# A nanobody against very short patch repair endonuclease

The starting design was a nanobody that sat against loops and helices of bacterial very short patch repair endonuclease, using all three CDRs and part of its framework. Every structure and outcome described here was computationally predicted, and none was tested experimentally.

Target sequence: MTDTISSTDRSKLMGRIRNKNTGPELAVRKALHAAGFRFRLHRRDLPGRPDIVLPRLRLAIFVHGCFWHGHDCRRGKLPDDNAEFWVEKIDRNKSRDVAAQAALSQAGWTVETIWQCQLKNGLEPLIERLRRVRERRSRNLQDR

Starting nanobody: EVQLVESGGGLVQAGGSLRLSCVASGIDVDDSPLAWYRQPPGNERDWVATIFDDVLKYADSVKGRFTVSRDNAKNTLYLQMNSLEPEDTATYYCWDHFDKIWGQGTLVTVSS

Folding the sequences together gives this model.
């Protein structure tokens, strides 16, 4: 099964983040593809249903919208209207995130998170970390 | 620069309908929590409705009568107001939560 970059919405990838399920995720997938990584999408059988999975590296990537996942940045600040509604909804999402990361770690997965606000500056460092994981796994397999 | 421009206000008789528009520039309408507020004459600004992604929230006073929606192609937020009452008379404002920007407002007057 091959992983592909299927969206042609290039302007959204280079501009502001538009849709929670397409724009930021597509930017990460494009960077992974360009760097030669093979990945699977939307593994529903894993804790937290990671957006992107690299099975060979046993690595899961969450691409989080800053608002809905409560990031400590400008875009994570909640509206003042209906304060109880917003706080409860975001706290529930954050609790799910913590539980999912813990479950994945206990199952031997490496978990990476990239935030919506970090796409422009965070993709290359993420790719570099993934290269190091790939090198480490190749060396470990070779030493066996 | 982010700008929000409201339009569509006017005089309408009780029971009538109006649709307000908020045209955005410098931001896409689906990229921030956007809200409608209203300021009745001589009163403070009251929250009316908020939309972000698939979440829609309305003040109790307008539920069932007002509907917020977006048209991404026109970069416009709408407020459809039905079954208008004299108590709905106010200047209506569009609000961008992330950028902390108000529109200039559009006046709605509902005659008894």
């Amino acid at each position: 099964m091959t992983d592909t970059i299927s969206s042609t919405d290039r302007s959204k990838l280079m501009g502001r983040i538009r849709n929670k399920n397409t724009g930021p995720e597509l930017a990460v997938r494009k960077a992974l593809h360009a760097a030669g990584f093979r990945f699977r999408l939307h593994r529903r059988d894993l804790p937290g249903r990671p957006d992107i999975v690299l099975p060979r590296l046993r690595l899961a990537i969450f691409v989080h919208g800053c608002f809905w996942h409560g990031h400590d940045c400008r875009r994570g600040k909640l509206p003042d209207d209906n304060a109880e509604f917003w706080v409860e909804k975001i706290d529930r999402n954050k609790s799910r995130d913590v539980a999912a990361q813990a479950a994945l770690s206990q199952a031997g997965w490496t978990v990476e998170t990239i935030w919506q606000c970090q796409l422009k500056n965070g993709l290359e460092p993420l790719i570099e970390r993934l290269r190091r994981v790939r090198e480490r796994r190749s060396r470990n397999l070779q030493d066996r | 620069e982010v700008q929000l421009v409201e339009s569509g206000g006017g005089l309408v008789q009780a029971g009538g309908s109006l649709r307000l528009s908020c045209v955005a520039s410098g931001i896409d309408v689906d990229d921030s929590p956007l809200a409608w507020y209203r300021q009745p004459p001589g009163n403070e600004r009251d929250w009316v409705a908020t939309i972000f992604d698939d979440v829609l929230k309305y003040a109790d006073s307008v539920k069932g009568r007002f509907t917020v929606s977006r048209d991404n192609a026109k970069n416009t937020l709408y407020l459809q107001m039905n079954s208008l009452e004299p108590e709905d008379t106010a200047t209506y404002y569009c609000w961008d939560h992330f950028d902390k920007i108000w529109g200039q407002g559009t006046l709605v007057t509902v005659s008894s």

Numbering runs sequentially along each chain, without an antibody scheme. The binder's Pro33, Thr50, Phe52, Asp53, Val55, Lys57 and Phe98 covered an aromatic patch formed by target Phe67, Trp68, Phe85 and Trp86. Binder Asp31 and Asp99 made salt bridges with target Arg75 and Arg74, respectively. Framework Trp47 met target Asp81 and Asn82, while binder His97 lay along the target loop from Lys77 to Pro79. Each trial made a substitution in the template, meaning the best design so far.

## CDR3 and the periphery of CDR1

Trial 1, p.His97Gln in CDR3, scored below the template. Histidine had hydrogen-bonded to the backbone of target Lys77 and rested against Leu78 and Pro79, whereas glutamine kept only the Pro79 contact in a shifted pose. A flexible amide apparently could not reproduce the ring's combination of packing and hydrogen-bond geometry.

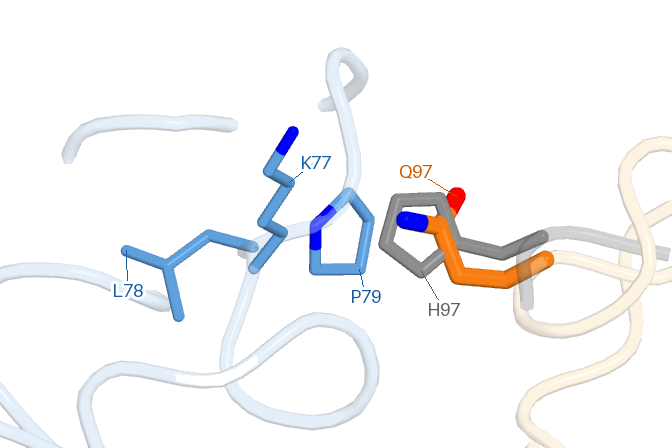
The p.His97Gln substitution beside target Lys77, Leu78 and Pro79, with the old side chain gray, the new one orange and target residues blue. Dashes in these pictures mark polar contacts in a single prediction; the description keeps to bonds found in a majority of the models.

In trial 2, p.Phe98Ile in CDR3 brought a large predicted loss. The phenylalanine had lain against target Phe67 and Arg75, with a backbone hydrogen bond to Arg74. With isoleucine, the binder could not be placed reliably. A flat ring suits both an aromatic neighbour and an arginine, and a branched aliphatic group probably matched them poorly.

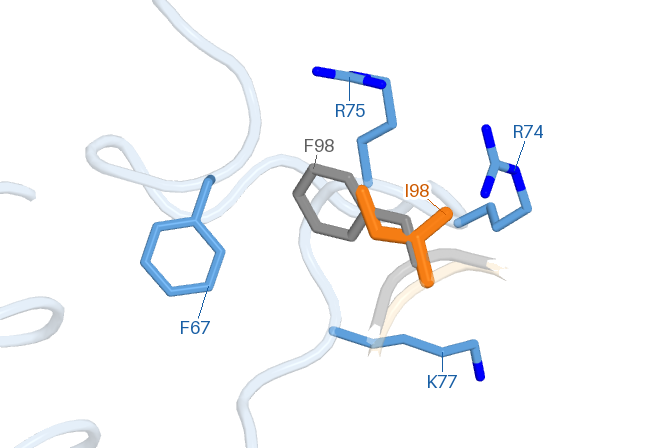
The p.Phe98Ile variant laid onto the earlier pose, with target Phe67, Arg74, Arg75 and Lys77.

Trial 3, p.Asp28Thr in CDR1, was predicted to be beneficial and became the template. Neither residue made a persistent contact with the target, so although the pose moved, the contacts do not explain the gain.

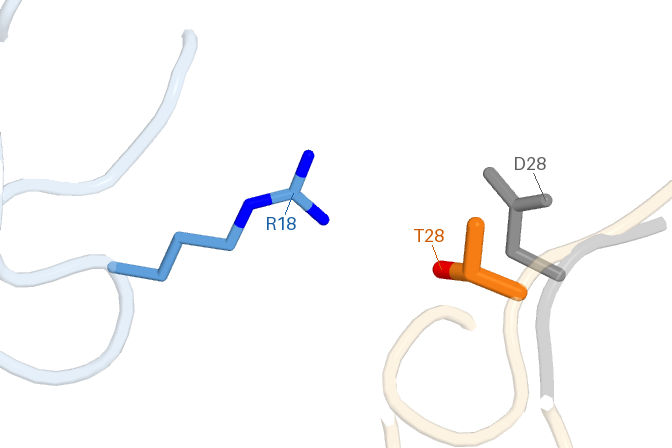
The p.Asp28Thr substitution, shown with target Arg18.

Trial 4, p.Lys100Glu in CDR3, was predicted to be neutral. Lysine had no regular partner, while glutamate formed a salt bridge with target Lys77, and binder His97 also settled against that lysine as the pose shifted. An exposed ion pair may only repay the cost of displacing water, which could explain the lack of benefit. The template kept Lys100.

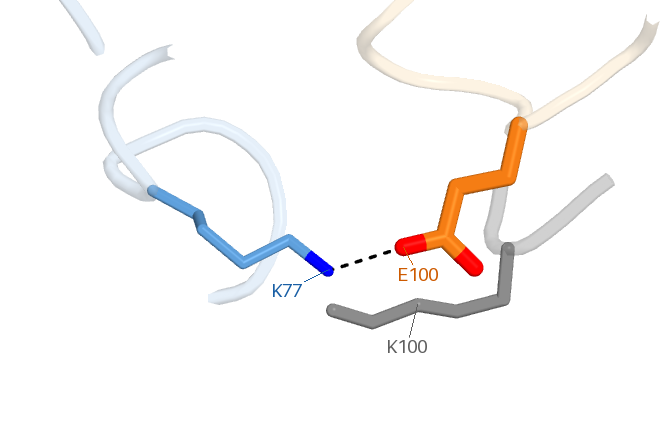
The p.Lys100Glu substitution beside target Lys77.

With p.Phe98Val in trial 5, predicted binding was far weaker. No dependable pose emerged to replace the one in which the CDR3 ring met target Phe67 and Arg75. Valine is smaller even than isoleucine and presumably could not span those side chains.

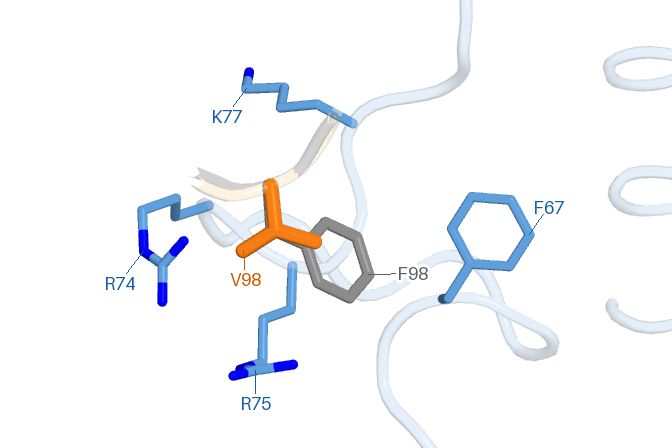
The p.Phe98Val variant laid onto the earlier pose, with target Phe67, Arg74, Arg75 and Lys77.

## CDR2 and CDR3 around the aromatic patch

Trial 6, p.Thr50Arg in CDR2, scored far below the template. Threonine had hydrogen-bonded to target Asp81 and touched Trp86. Arginine might in principle pair with that aspartate, but the variant had no trustworthy placement, suggesting too little room for a long, charged side chain.

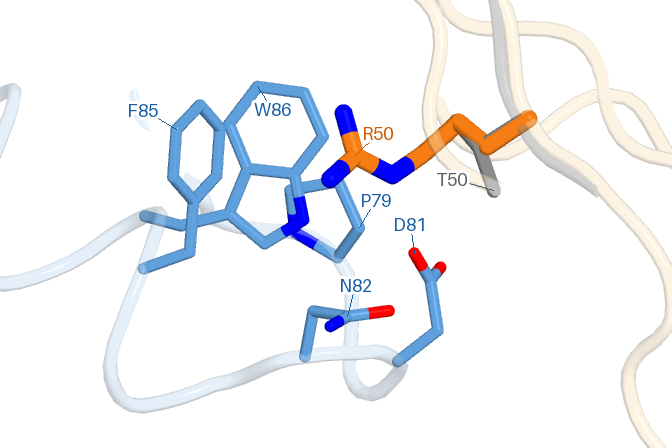
The p.Thr50Arg variant laid onto the earlier pose, with target Pro79, Asp81, Asn82, Phe85 and Trp86.

In trial 7, p.Phe98Gln in CDR3 was far inferior by the score and left the binding mode uncertain. Glutamine has more reach than valine, but its polar amide was probably a poor substitute for the aromatic face presented to target Phe67 and Arg75.

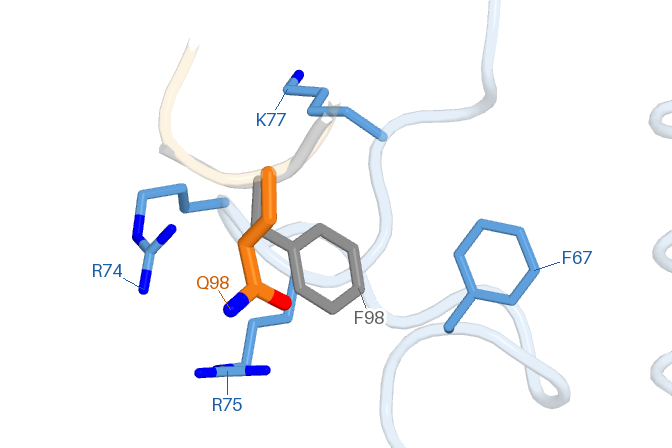
The p.Phe98Gln variant laid onto the earlier pose, with target Phe67, Arg74, Arg75 and Lys77.

Trial 8, p.Lys57Arg in CDR2, gave a predicted gain and was carried forward. In the template, lysine had leaned on target Phe85. Arginine retained that contact in an adjusted pose and added a hydrogen bond to target Asn82. Since the charge was unchanged, the benefit plausibly came from the guanidinium group's reach and its ability to donate hydrogen bonds in several directions.

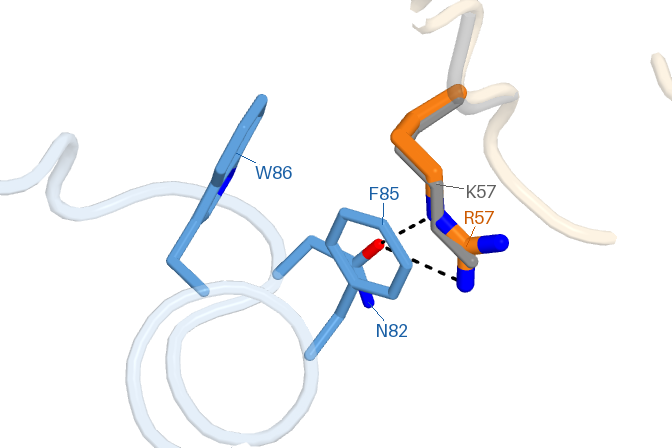
The p.Lys57Arg substitution with target Asn82, Phe85 and Trp86, the old binder laid onto the new pose.

Trial 9, p.Phe98Leu in CDR3, was predicted to be strongly deleterious, and the complex had no well-defined arrangement. Leucine is hydrophobic without the beta branching of isoleucine or valine, so branching alone could not explain the losses here. The site at target Phe67 and Arg75 seemed to need the size and flatness of the ring itself.

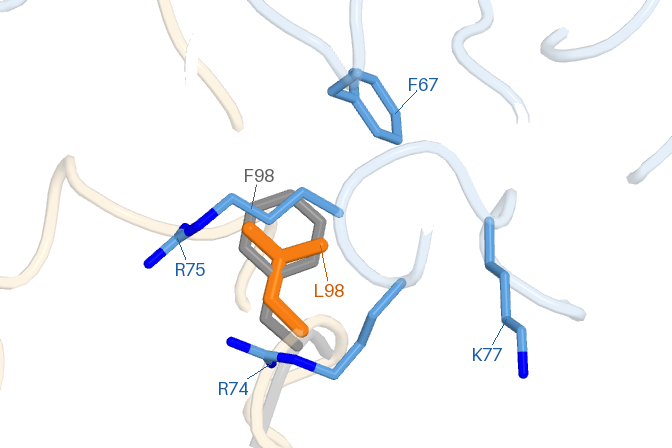
The p.Phe98Leu substitution among target Phe67, Arg74, Arg75 and Lys77.

In trial 10, p.Asp53Gly in CDR2 scored about level with the template and was not kept. Aspartate had both packed against and hydrogen-bonded to target Trp68, while glycine only grazed Trp68 and Arg18. As the pose moved, binder Val55 gained contact with target Lys89, and binder Thr50 lost its contact with target Trp86. Either the aspartate contributed little or the rearrangement compensated for it.

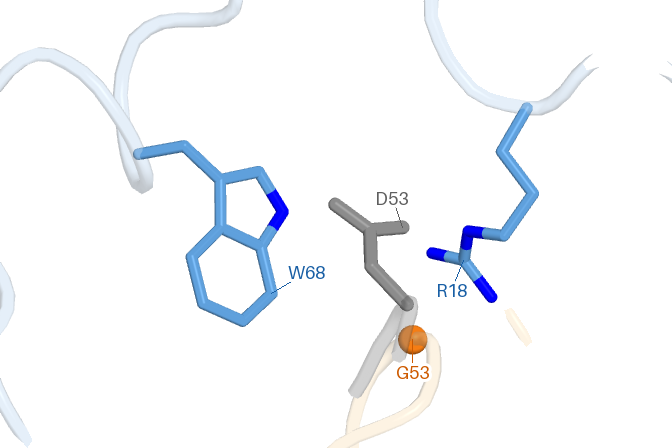
The p.Asp53Gly substitution beside target Arg18 and Trp68.

## CDR1 and the neighbouring loops

Trial 11, p.Ile27Met in CDR1, left predicted binding essentially unchanged, so isoleucine stayed. The pose shifted, but neither side chain engaged the target consistently. One nonaromatic hydrophobic residue could apparently stand in for another here.

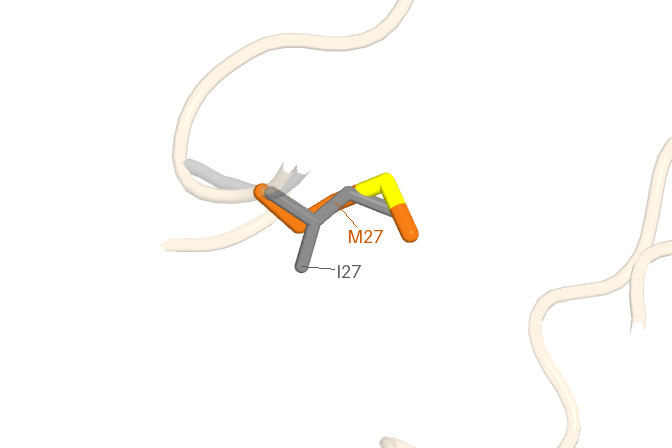
The p.Ile27Met substitution, the old binder laid onto the new pose, with no target residue near enough to draw.

Trial 12, p.Val55Asp in CDR2, produced a large predicted loss. Valine had nestled among target Trp68, Phe85 and Trp86, and the aspartate variant found no convincing pose. Burying a carboxylate among those rings would probably cost its hydration without supplying an adequate partner.

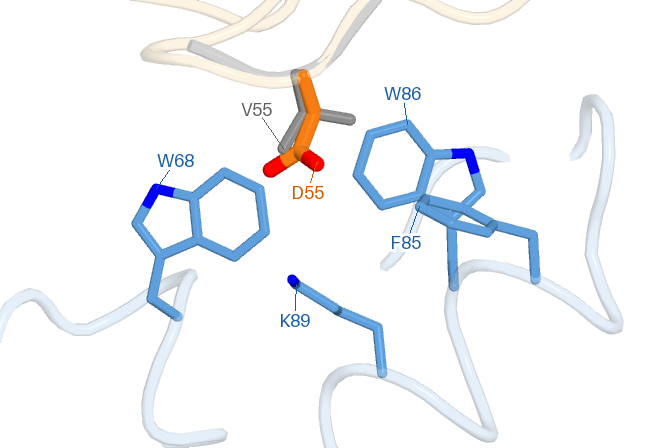
The p.Val55Asp variant laid onto the earlier pose, with target Trp68, Phe85, Trp86 and Lys89.

In trial 13, p.Ile27Tyr in CDR1 scored far below the template, and the binder's placement became unreliable. Isoleucine had no lasting target contact to lose, so the contacts offer no explanation. Given that methionine was tolerated, the bulkier, rigid ring may have disturbed the packing of CDR1.

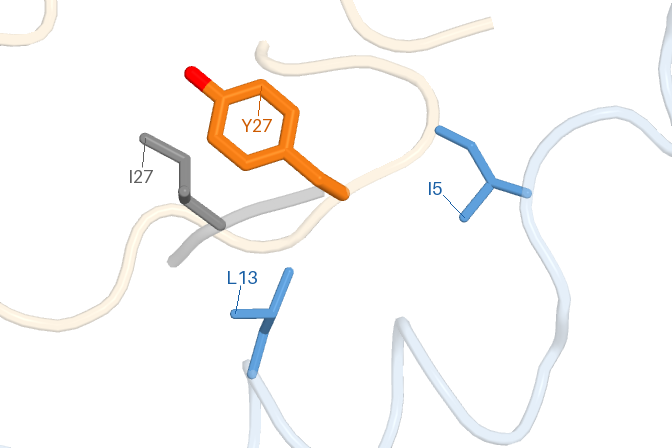
The p.Ile27Tyr variant laid onto the earlier pose, with target Ile5 and Leu13.

Trial 14, p.His97Val in CDR3, made predicted binding much weaker, with no credible pose. The template's histidine hydrogen-bonded to the backbone of target Lys77 and touched Pro79. Valine's side chain cannot make that bond, and glutamine had also lost it, which suggests that the bond helped hold CDR3 against this loop.

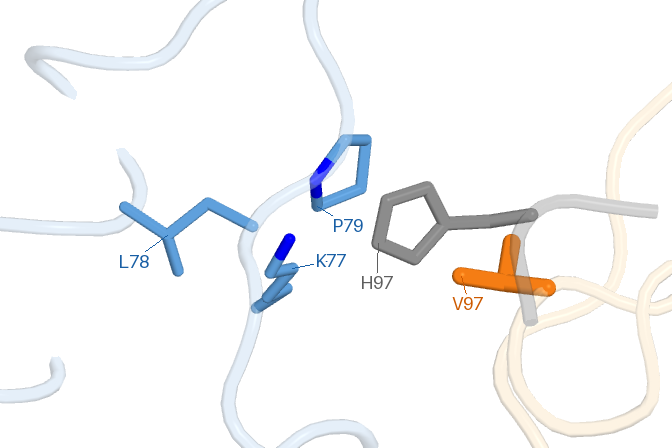
The p.His97Val substitution beside target Lys77, Leu78 and Pro79.

In trial 15, p.Pro33Phe in CDR1 was superior by the score and was adopted. Proline had contacted only target Phe67, whereas phenylalanine also reached Pro79 and Trp86, probably filling the hydrophobic patch more completely. The pose shifted as well. Framework Tyr37 now packed against and hydrogen-bonded to target Asp81, while binder Trp47 and Thr50 lost their hydrogen bonds to it. Binder Arg57 gained contact with target Trp86, and binder Asp53 stopped packing against target Trp68, so the gain may partly reflect this wider rearrangement.

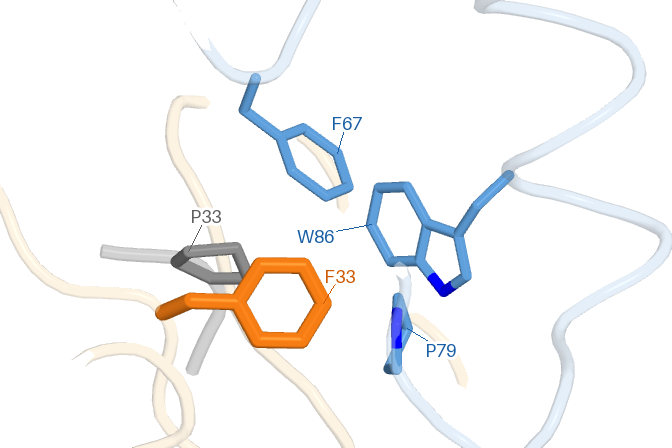
The p.Pro33Phe substitution among target Phe67, Pro79 and Trp86.

## The whole interface

The best design combined p.Asp28Thr, p.Lys57Arg and p.Pro33Phe. It scored far above the start, and its interface was predicted with confidence.

Final nanobody: EVQLVESGGGLVQAGGSLRLSCVASGITVDDSFLAWYRQPPGNERDWVATIFDDVLRYADSVKGRFTVSRDNAKNTLYLQMNSLEPEDTATYYCWDHFDKIWGQGTLVTVSS

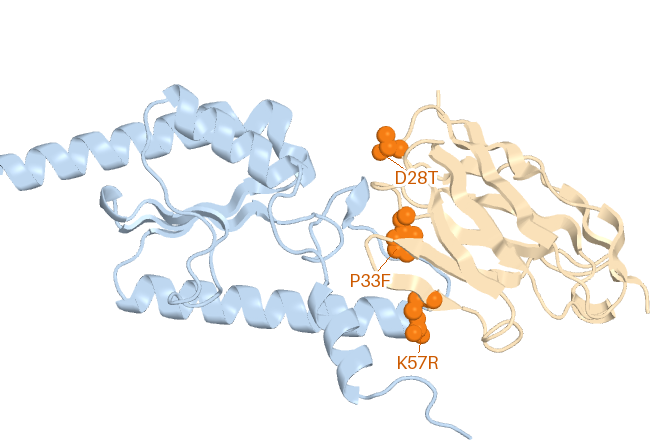
The final complex, with the target pale blue, the binder pale orange and side chains that differ from the start as orange spheres.

The predictions favored a binder that covered the target's aromatic patch with hydrophobic side chains: phenylalanine at positions 33 and 98, and valine at 55. Binder Phe52 also contacted that patch but was never varied. At the edges, they favored histidine at 97 for the backbone of target Lys77, arginine at 57 for target Asn82 and Phe85, and compact threonine over arginine at 50. Binder Asp31 and Asp99 kept their salt bridges to the target's arginines, though their importance was untested, and threonine at 28 was preferred for no evident structural reason.

The substitutions to avoid, by these predictions, were aliphatic or amide replacements at 97 and 98, a negative charge at 55, a long charged residue at 50 and a bulky ring at 27.